Interviewer: The target is 4-hydroxybenzoyl-CoA thioesterase from Variovorax: MNVEIGFKHCDPAGIVFYPRYAEMVNDVVEHWFKHGLGVDFDCLHRVRRIAIPTVKLNCEFRAPSRLSEILIASLKVVAAGRSSLALRVDFEGQDEQPRVEVEVKLVFVAMETMRPMEIPADLRQSMQAY

The starting nanobody is: QVQLVESGGGSVQAGGSLRLSCAASGSNFSIVISGWYRQAPGKQRELVAAIESSGRTSYADFVKGRFTISRDNAKNTVYLQMNSLKPEDTAVYYCKALVTSASDDDDVYDYWGQGTQVTVSS

Modelled complex:
Amino acid sequence: MNVEIGFKHCDPAGIVFYPRYAEMVNDVVEHWFKHGLGVDFDCLHRVRRIAIPTVKLNCEFRAPSRLSEILIASLKVVAAGRSSLALRVDFEGQDEQPRVEVEVKLVFVAMETMRPMEIPADLRQSMQAY
Amino acid sequence: QVQLVESGGGSVQAGGSLRLSCAASGSNFSIVISGWYRQAPGKQRELVAAIESSGRTSYADFVKGRFTISRDNAKNTVYLQMNSLKPEDTAVYYCKALVTSASDDDDVYDYWGQGTQVTVSS
Repeated sequence: MNVEIGFKHCDPAGIVFYPRYAEMVNDVVEHWFKHGLGVDFDCLHRVRRIAIPTVKLNCEFRAPSRLSEILIASLKVVAAGRSSLALRVDFEGQDEQPRVEVEVKLVFVAMETMRPMEIPADLRQSMQAY
Repeated sequence: QVQLVESGGGSVQAGGSLRLSCAASGSNFSIVISGWYRQAPGKQRELVAAIESSGRTSYADFVKGRFTISRDNAKNTVYLQMNSLKPEDTAVYYCKALVTSASDDDDVYDYWGQGTQVTVSS
């Protein structure tokens, strides 16, 4: 997934302000659910009644990114437990230089009970490609 | 361990407003998702609204547009602003939260408040 750095991401010096990476990570994960797993967040929340809140987000900042750069975001499934999902999201420059490395942990929650639930079988199957 | 304490319930006439609060207290916890459920006499407990740590909100179809869920992270408090109340909104309203320990993010625990009565008279 390509991410173009716009003015909204940057400080006055044209360098990405670090909290904007958290927003970008969310965009990558949403994109992955829709295009990688075939279930967008609207269907998941409204139709399936499943929430996937973030439990933990760890970022390592390797190098700055500048206005107008295009970053390449990649996503890997690190582990899929019964209800938890651990992901790795990496942002690289066009030069293949690492910029930000992120670890994300999500939990699948049934909205009707607000309790952890088993990852749906169709989603678990789709995750195996990643 | 975490305790949830609701406040803001009471009696109001139809068309009125109430604001419920749910304060979470304890040590070494992070709220993953929290929200409000309600139970009317003789009925099952049902979701009213939920809010995730990210700020993403969800509402039951029957309350969308009249109620607003929000939070104040500094106070570990979740609010339910209830407007245009109807007699059918009469119920005990329960706060619920799913939390993690700050030192062990693999385990999640759920907690209920004791409930607060909301009564809407016609």

Designer: All structures and binding outcomes here are computed, and none has been checked by experiment.

Interviewer: The first step is I33W, numbering sequentially along the chain. What does this CDR1 isoleucine touch?

Designer: It rests against target P53 and M114. Tryptophan is predicted to weaken binding sharply. No reliable pose emerges, perhaps because the large ring does not fit there.

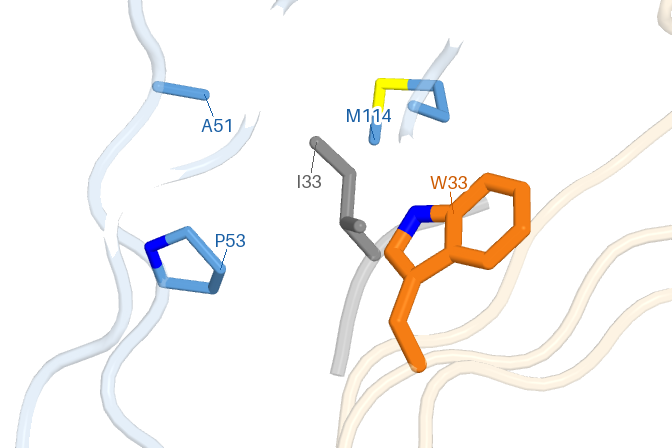
I33W near target A51, P53 and M114, with the old side chain gray, the new one orange and target residues blue. Here and below, any dashes link polar atoms that lie close in one sampled model; some don't hold up in repeat predictions, and the text doesn't count them.

Interviewer: What about L98D, in CDR3, where leucine lies against target P116?

Designer: Predicted affinity decreases. Aspartate still reaches P116, but the binder sits differently. A charge is probably a poor partner for the nonpolar proline ring.

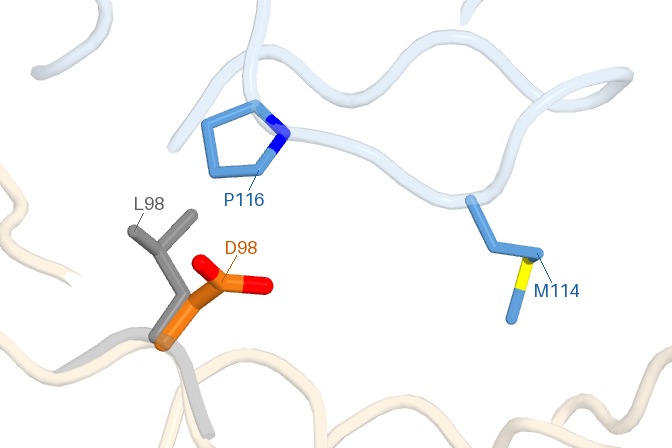
L98D near target M114 and P116, with the old binder laid onto the new pose.

Interviewer: S53 in CDR2 hydrogen-bonds to the backbone of target T54. How does S53N fare?

Designer: It is predicted to be harmful. Asparagine keeps that bond, but binder I33 and E52 leave target P53, and binder R56 loses its hydrogen bond to target N26. The larger side chain may displace its neighbors.

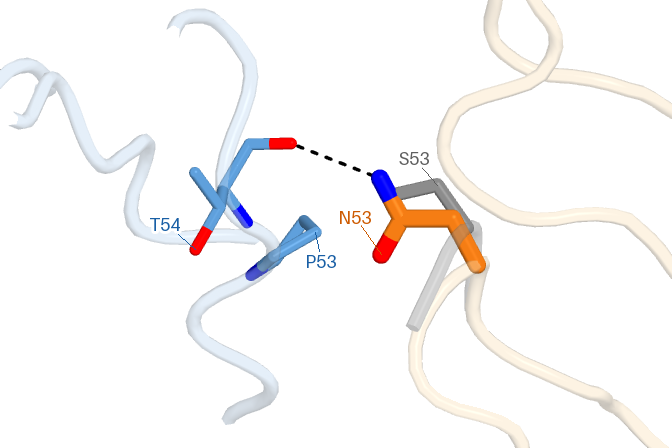
S53N near target P53 and T54.

Interviewer: And D105L? That CDR3 aspartate forms a salt bridge with target K56.

Designer: The variant is far less likely to bind, by the model. Leucine contacts target V55 and K56, while binder I33 comes off target P53. Nonpolar contact apparently cannot replace the charge pair.

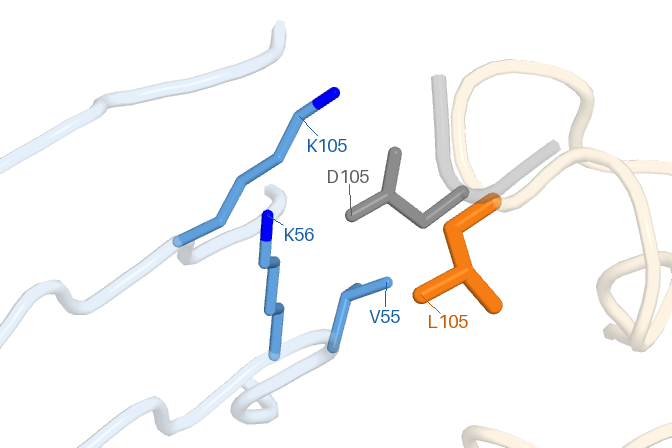
D105L near target V55, K56 and K105.

Interviewer: K96 in CDR3 hydrogen-bonds to the backbone of target T113, leans on M114 and lies near the similarly charged R115. What does K96R do?

Designer: It is predicted to diminish binding greatly, leaving no trustworthy pose. The charge is unchanged, so arginine's broader tip may be the problem.

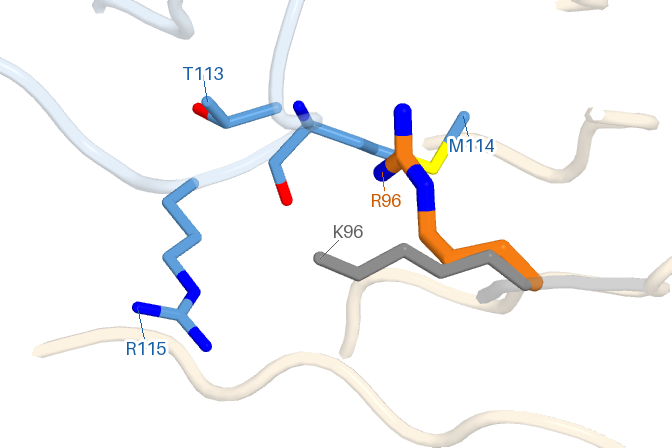
K96R near target T113, M114 and R115, with the variant laid onto the parent's pose.

Interviewer: Next is E52Y, in CDR2, where glutamate sits against target P53.

Designer: Predicted affinity decreases steeply, and the model cannot place the binder with confidence. Tyrosine can stack on proline, but may lack the room here.

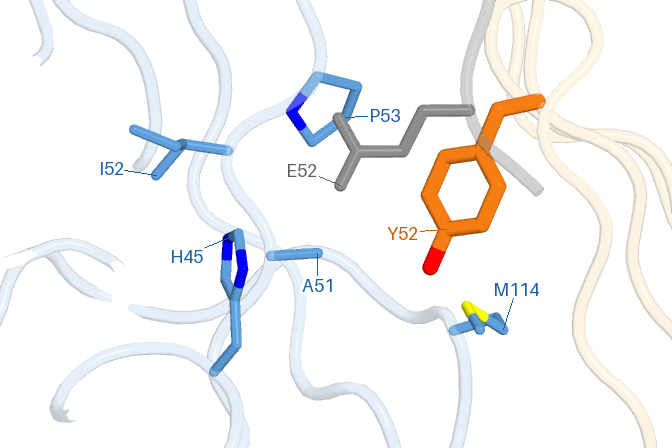
E52Y near target H45, A51, I52, P53 and M114.

Interviewer: S54, also in CDR2, has no consistent contact with the target. What happens with S54N?

Designer: It is predicted to strengthen binding and joins the parent. Asparagine only grazes target N26, while binder R56 loses its bond to N26 and binder L98 leaves target P116. These contacts do not explain the gain.

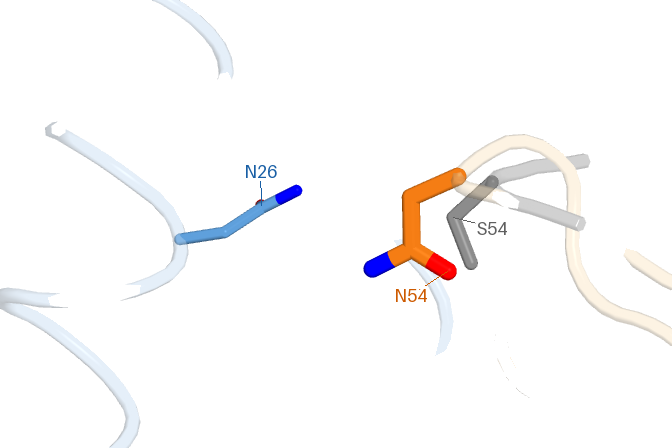
S54N near target N26.

Interviewer: How about T100Y? This CDR3 threonine now just brushes target V55.

Designer: It is predicted to weaken binding. Tyrosine meets target V55 and K56, but the pose shifts. Binder I33 trades target P53 for V109, and framework Y37 leaves target M114 and moves its backbone bond from M111 to T113. Fitting the ring seems to disturb better contacts elsewhere.

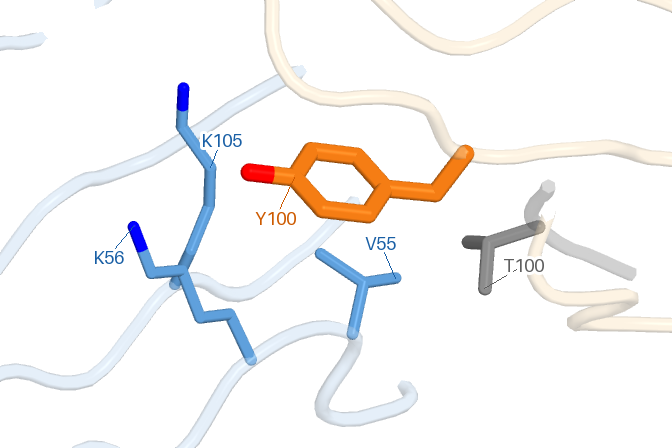
T100Y near target V55, K56 and K105.

Interviewer: Back to the isoleucine against target P53 and M114: what does I33V give?

Designer: A large decrease in predicted affinity, with no dependable pose. Since both larger and smaller side chains fare badly, this spot probably needs a close fit.

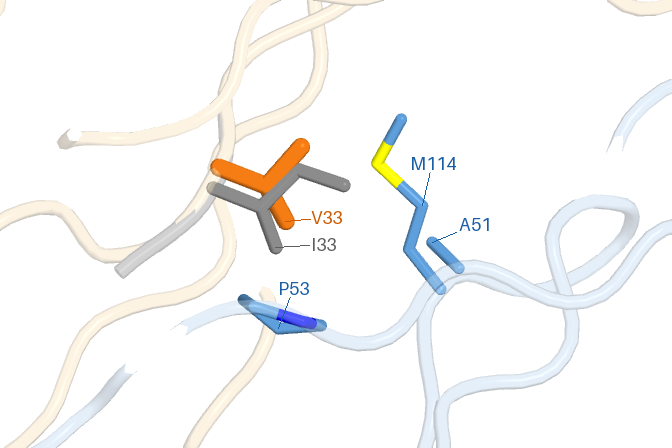
I33V near target A51, P53 and M114.

Interviewer: V108 in CDR3 touches target P116. What about V108Y?

Designer: It is predicted to boost binding, so the parent now carries S54N+V108Y. The ring spans target V55, V107 and P116, probably covering nonpolar surface that valine cannot reach. Binder R56 and L98 also regain their contacts with target N26 and P116.

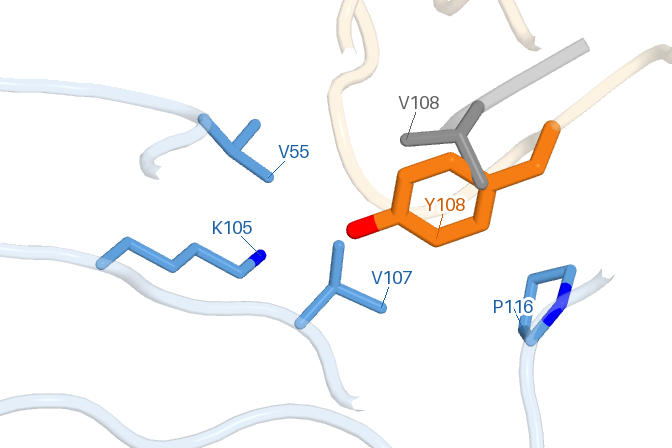
V108Y near target V55, K105, V107 and P116.

Interviewer: R56 in CDR2 bonds to target N26, pairs with E30 and lies along F41 and H45. How does R56F compare?

Designer: It is predicted to be harmless, with no clear gain, so the parent keeps arginine. Phenylalanine retains only H45, but binder E52 gains a hydrogen bond to that histidine and binder N54 settles against target N26. These may offset the losses.

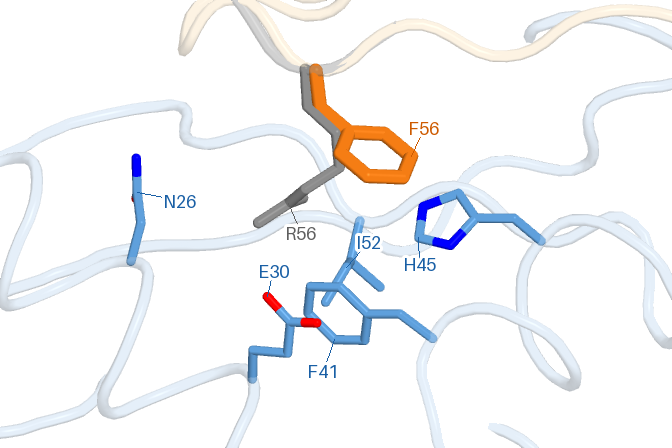
R56F near target N26, E30, F41, H45 and I52.

Interviewer: And L98W, at the leucine beside target P116?

Designer: That variant is much less likely to bind, by the model, and has no convincing pose. Together with the aspartate result, this suggests a site suited to a medium-sized nonpolar group.

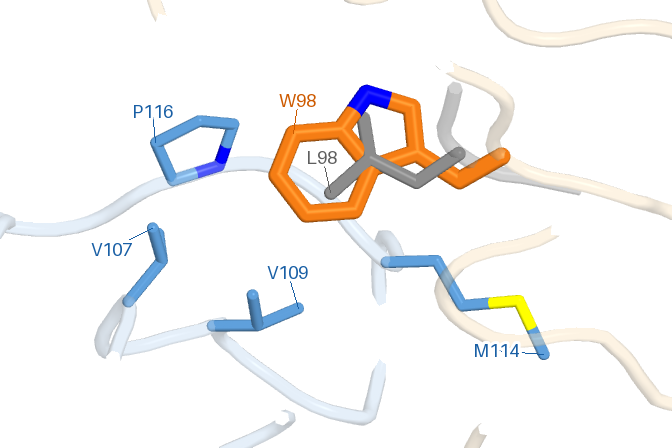
L98W near target V107, V109, M114 and P116.

Interviewer: Y108F removes the hydroxyl from the ring lying on target V55, V107 and P116. What follows?

Designer: Predicted affinity increases, and the parent becomes S54N+V108F. Phenylalanine touches the same residues, so the nonpolar patch may simply prefer a ring without a polar tip. Elsewhere, binder N54 closes on target N26 as binder R56 lets go of it.

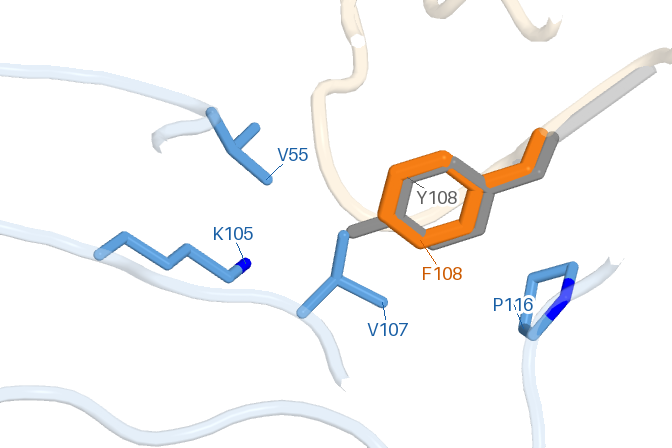
Y108F near target V55, K105, V107 and P116.

Interviewer: N54 now rests on target N26 and hydrogen-bonds to it. What does N54D do?

Designer: It is predicted to be very harmful. Aspartate only skims target N26 and T54, though binder R56 regains its bond to N26. The shape is similar, so the added charge or the lost hydrogen-bond donor is the likely cause.

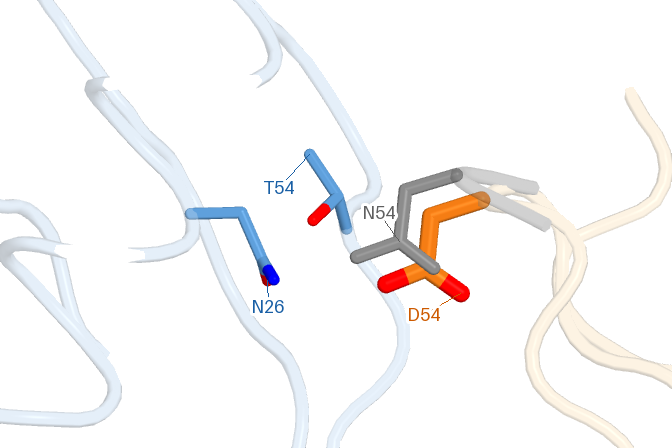
N54D near target N26 and T54.

Interviewer: What about F108W, against target V55, V107 and P116?

Designer: It is predicted to diminish binding. Tryptophan touches the same residues, so the contacts offer no explanation. Its extra bulk and polar nitrogen may suit the patch less well.

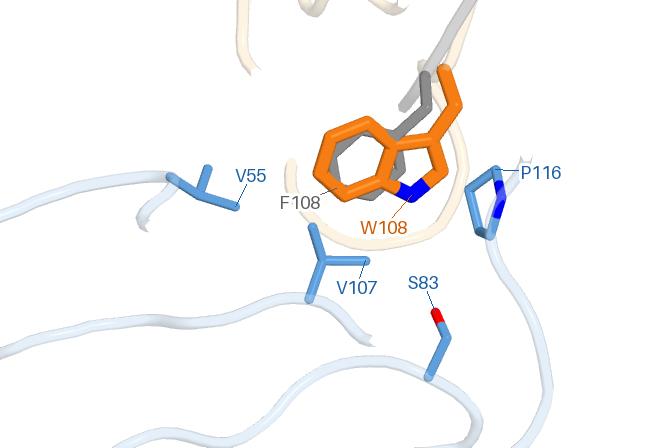
F108W near target V55, S83, V107 and P116.

Interviewer: G35 in CDR1 makes only faint contact with target M114. How does G35L fare?

Designer: Predicted affinity decreases sharply, and no credible pose is found. Glycine may leave space that the methionine needs.

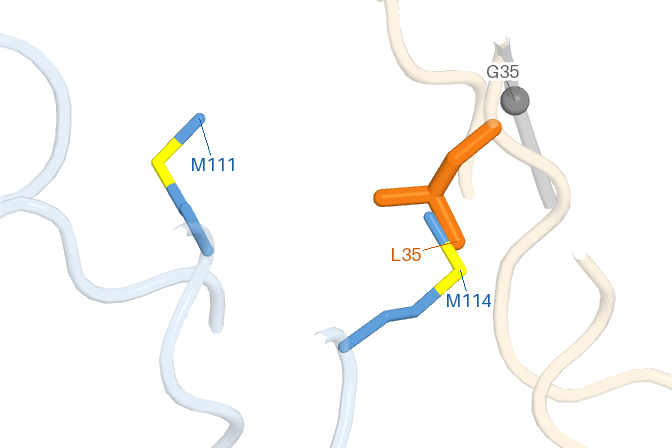
G35L near target M111 and M114, with the variant laid onto the parent's pose.

Interviewer: D106 in CDR3 forms a salt bridge with target K105. And D106V?

Designer: Predicted affinity is essentially unchanged, and the parent stays. Valine hardly reaches K105, which suggests that this salt bridge contributes little.

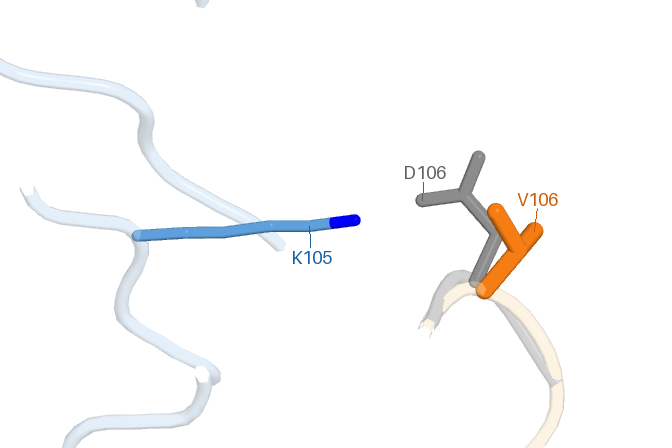
D106V near target K105.

Interviewer: What does S53L do to the serine bonded to the backbone of target T54?

Designer: It is predicted to weaken binding. Leucine makes no lasting contact and binder N54 comes away from target N26, although binder R56 bonds to N26 and binder D105 pairs with target K56. As with asparagine, size may be the difficulty.

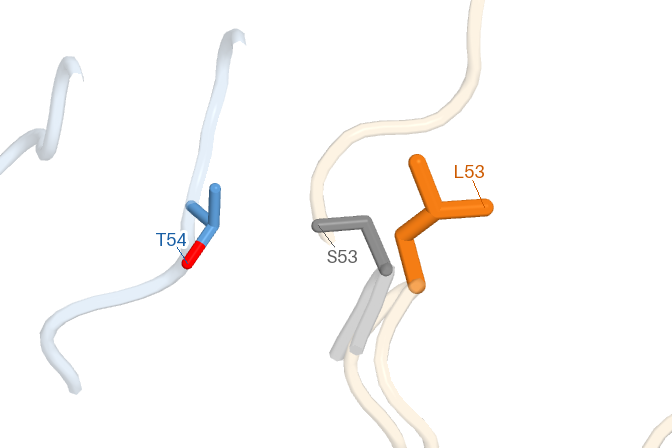
S53L near target T54.

Interviewer: Which design is best overall?

Designer: S54N+V108F, which has a confidently modelled interface and is predicted to bind far better than the start: QVQLVESGGGSVQAGGSLRLSCAASGSNFSIVISGWYRQAPGKQRELVAAIESNGRTSYADFVKGRFTISRDNAKNTVYLQMNSLKPEDTAVYYCKALVTSASDDDDFYDYWGQGTQVTVSS

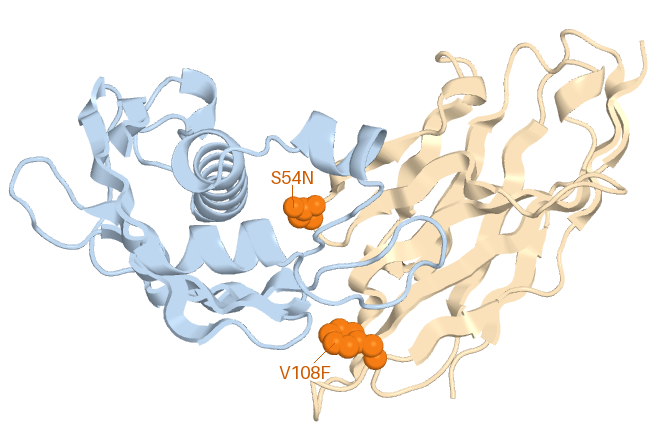
The final complex, with the target pale blue, the binder pale orange and side chains that differ from the start as orange spheres.

Interviewer: So what does this target want from a binder?

Designer: The predictions favor closely fitted nonpolar contacts: binder F108 across target V55, V107 and P116, I33 against P53 and M114, and L98 on P116. Around these, they favor a neutral amide at binder position 54 for target N26, serine at 53 for the T54 backbone and lysine at 96 for the T113 backbone. Framework Y37 and L47 meet target M111, though no substitution tests them.

Among the binder's charges, D105 appears worth keeping, paired finally with target K105, while D106 and R56 tolerate the replacements tried. The predictions argue against extra bulk at binder positions 33, 35, 52, 53, 96, 98 and 100, against shortening I33, and against aspartate at 54 or 98.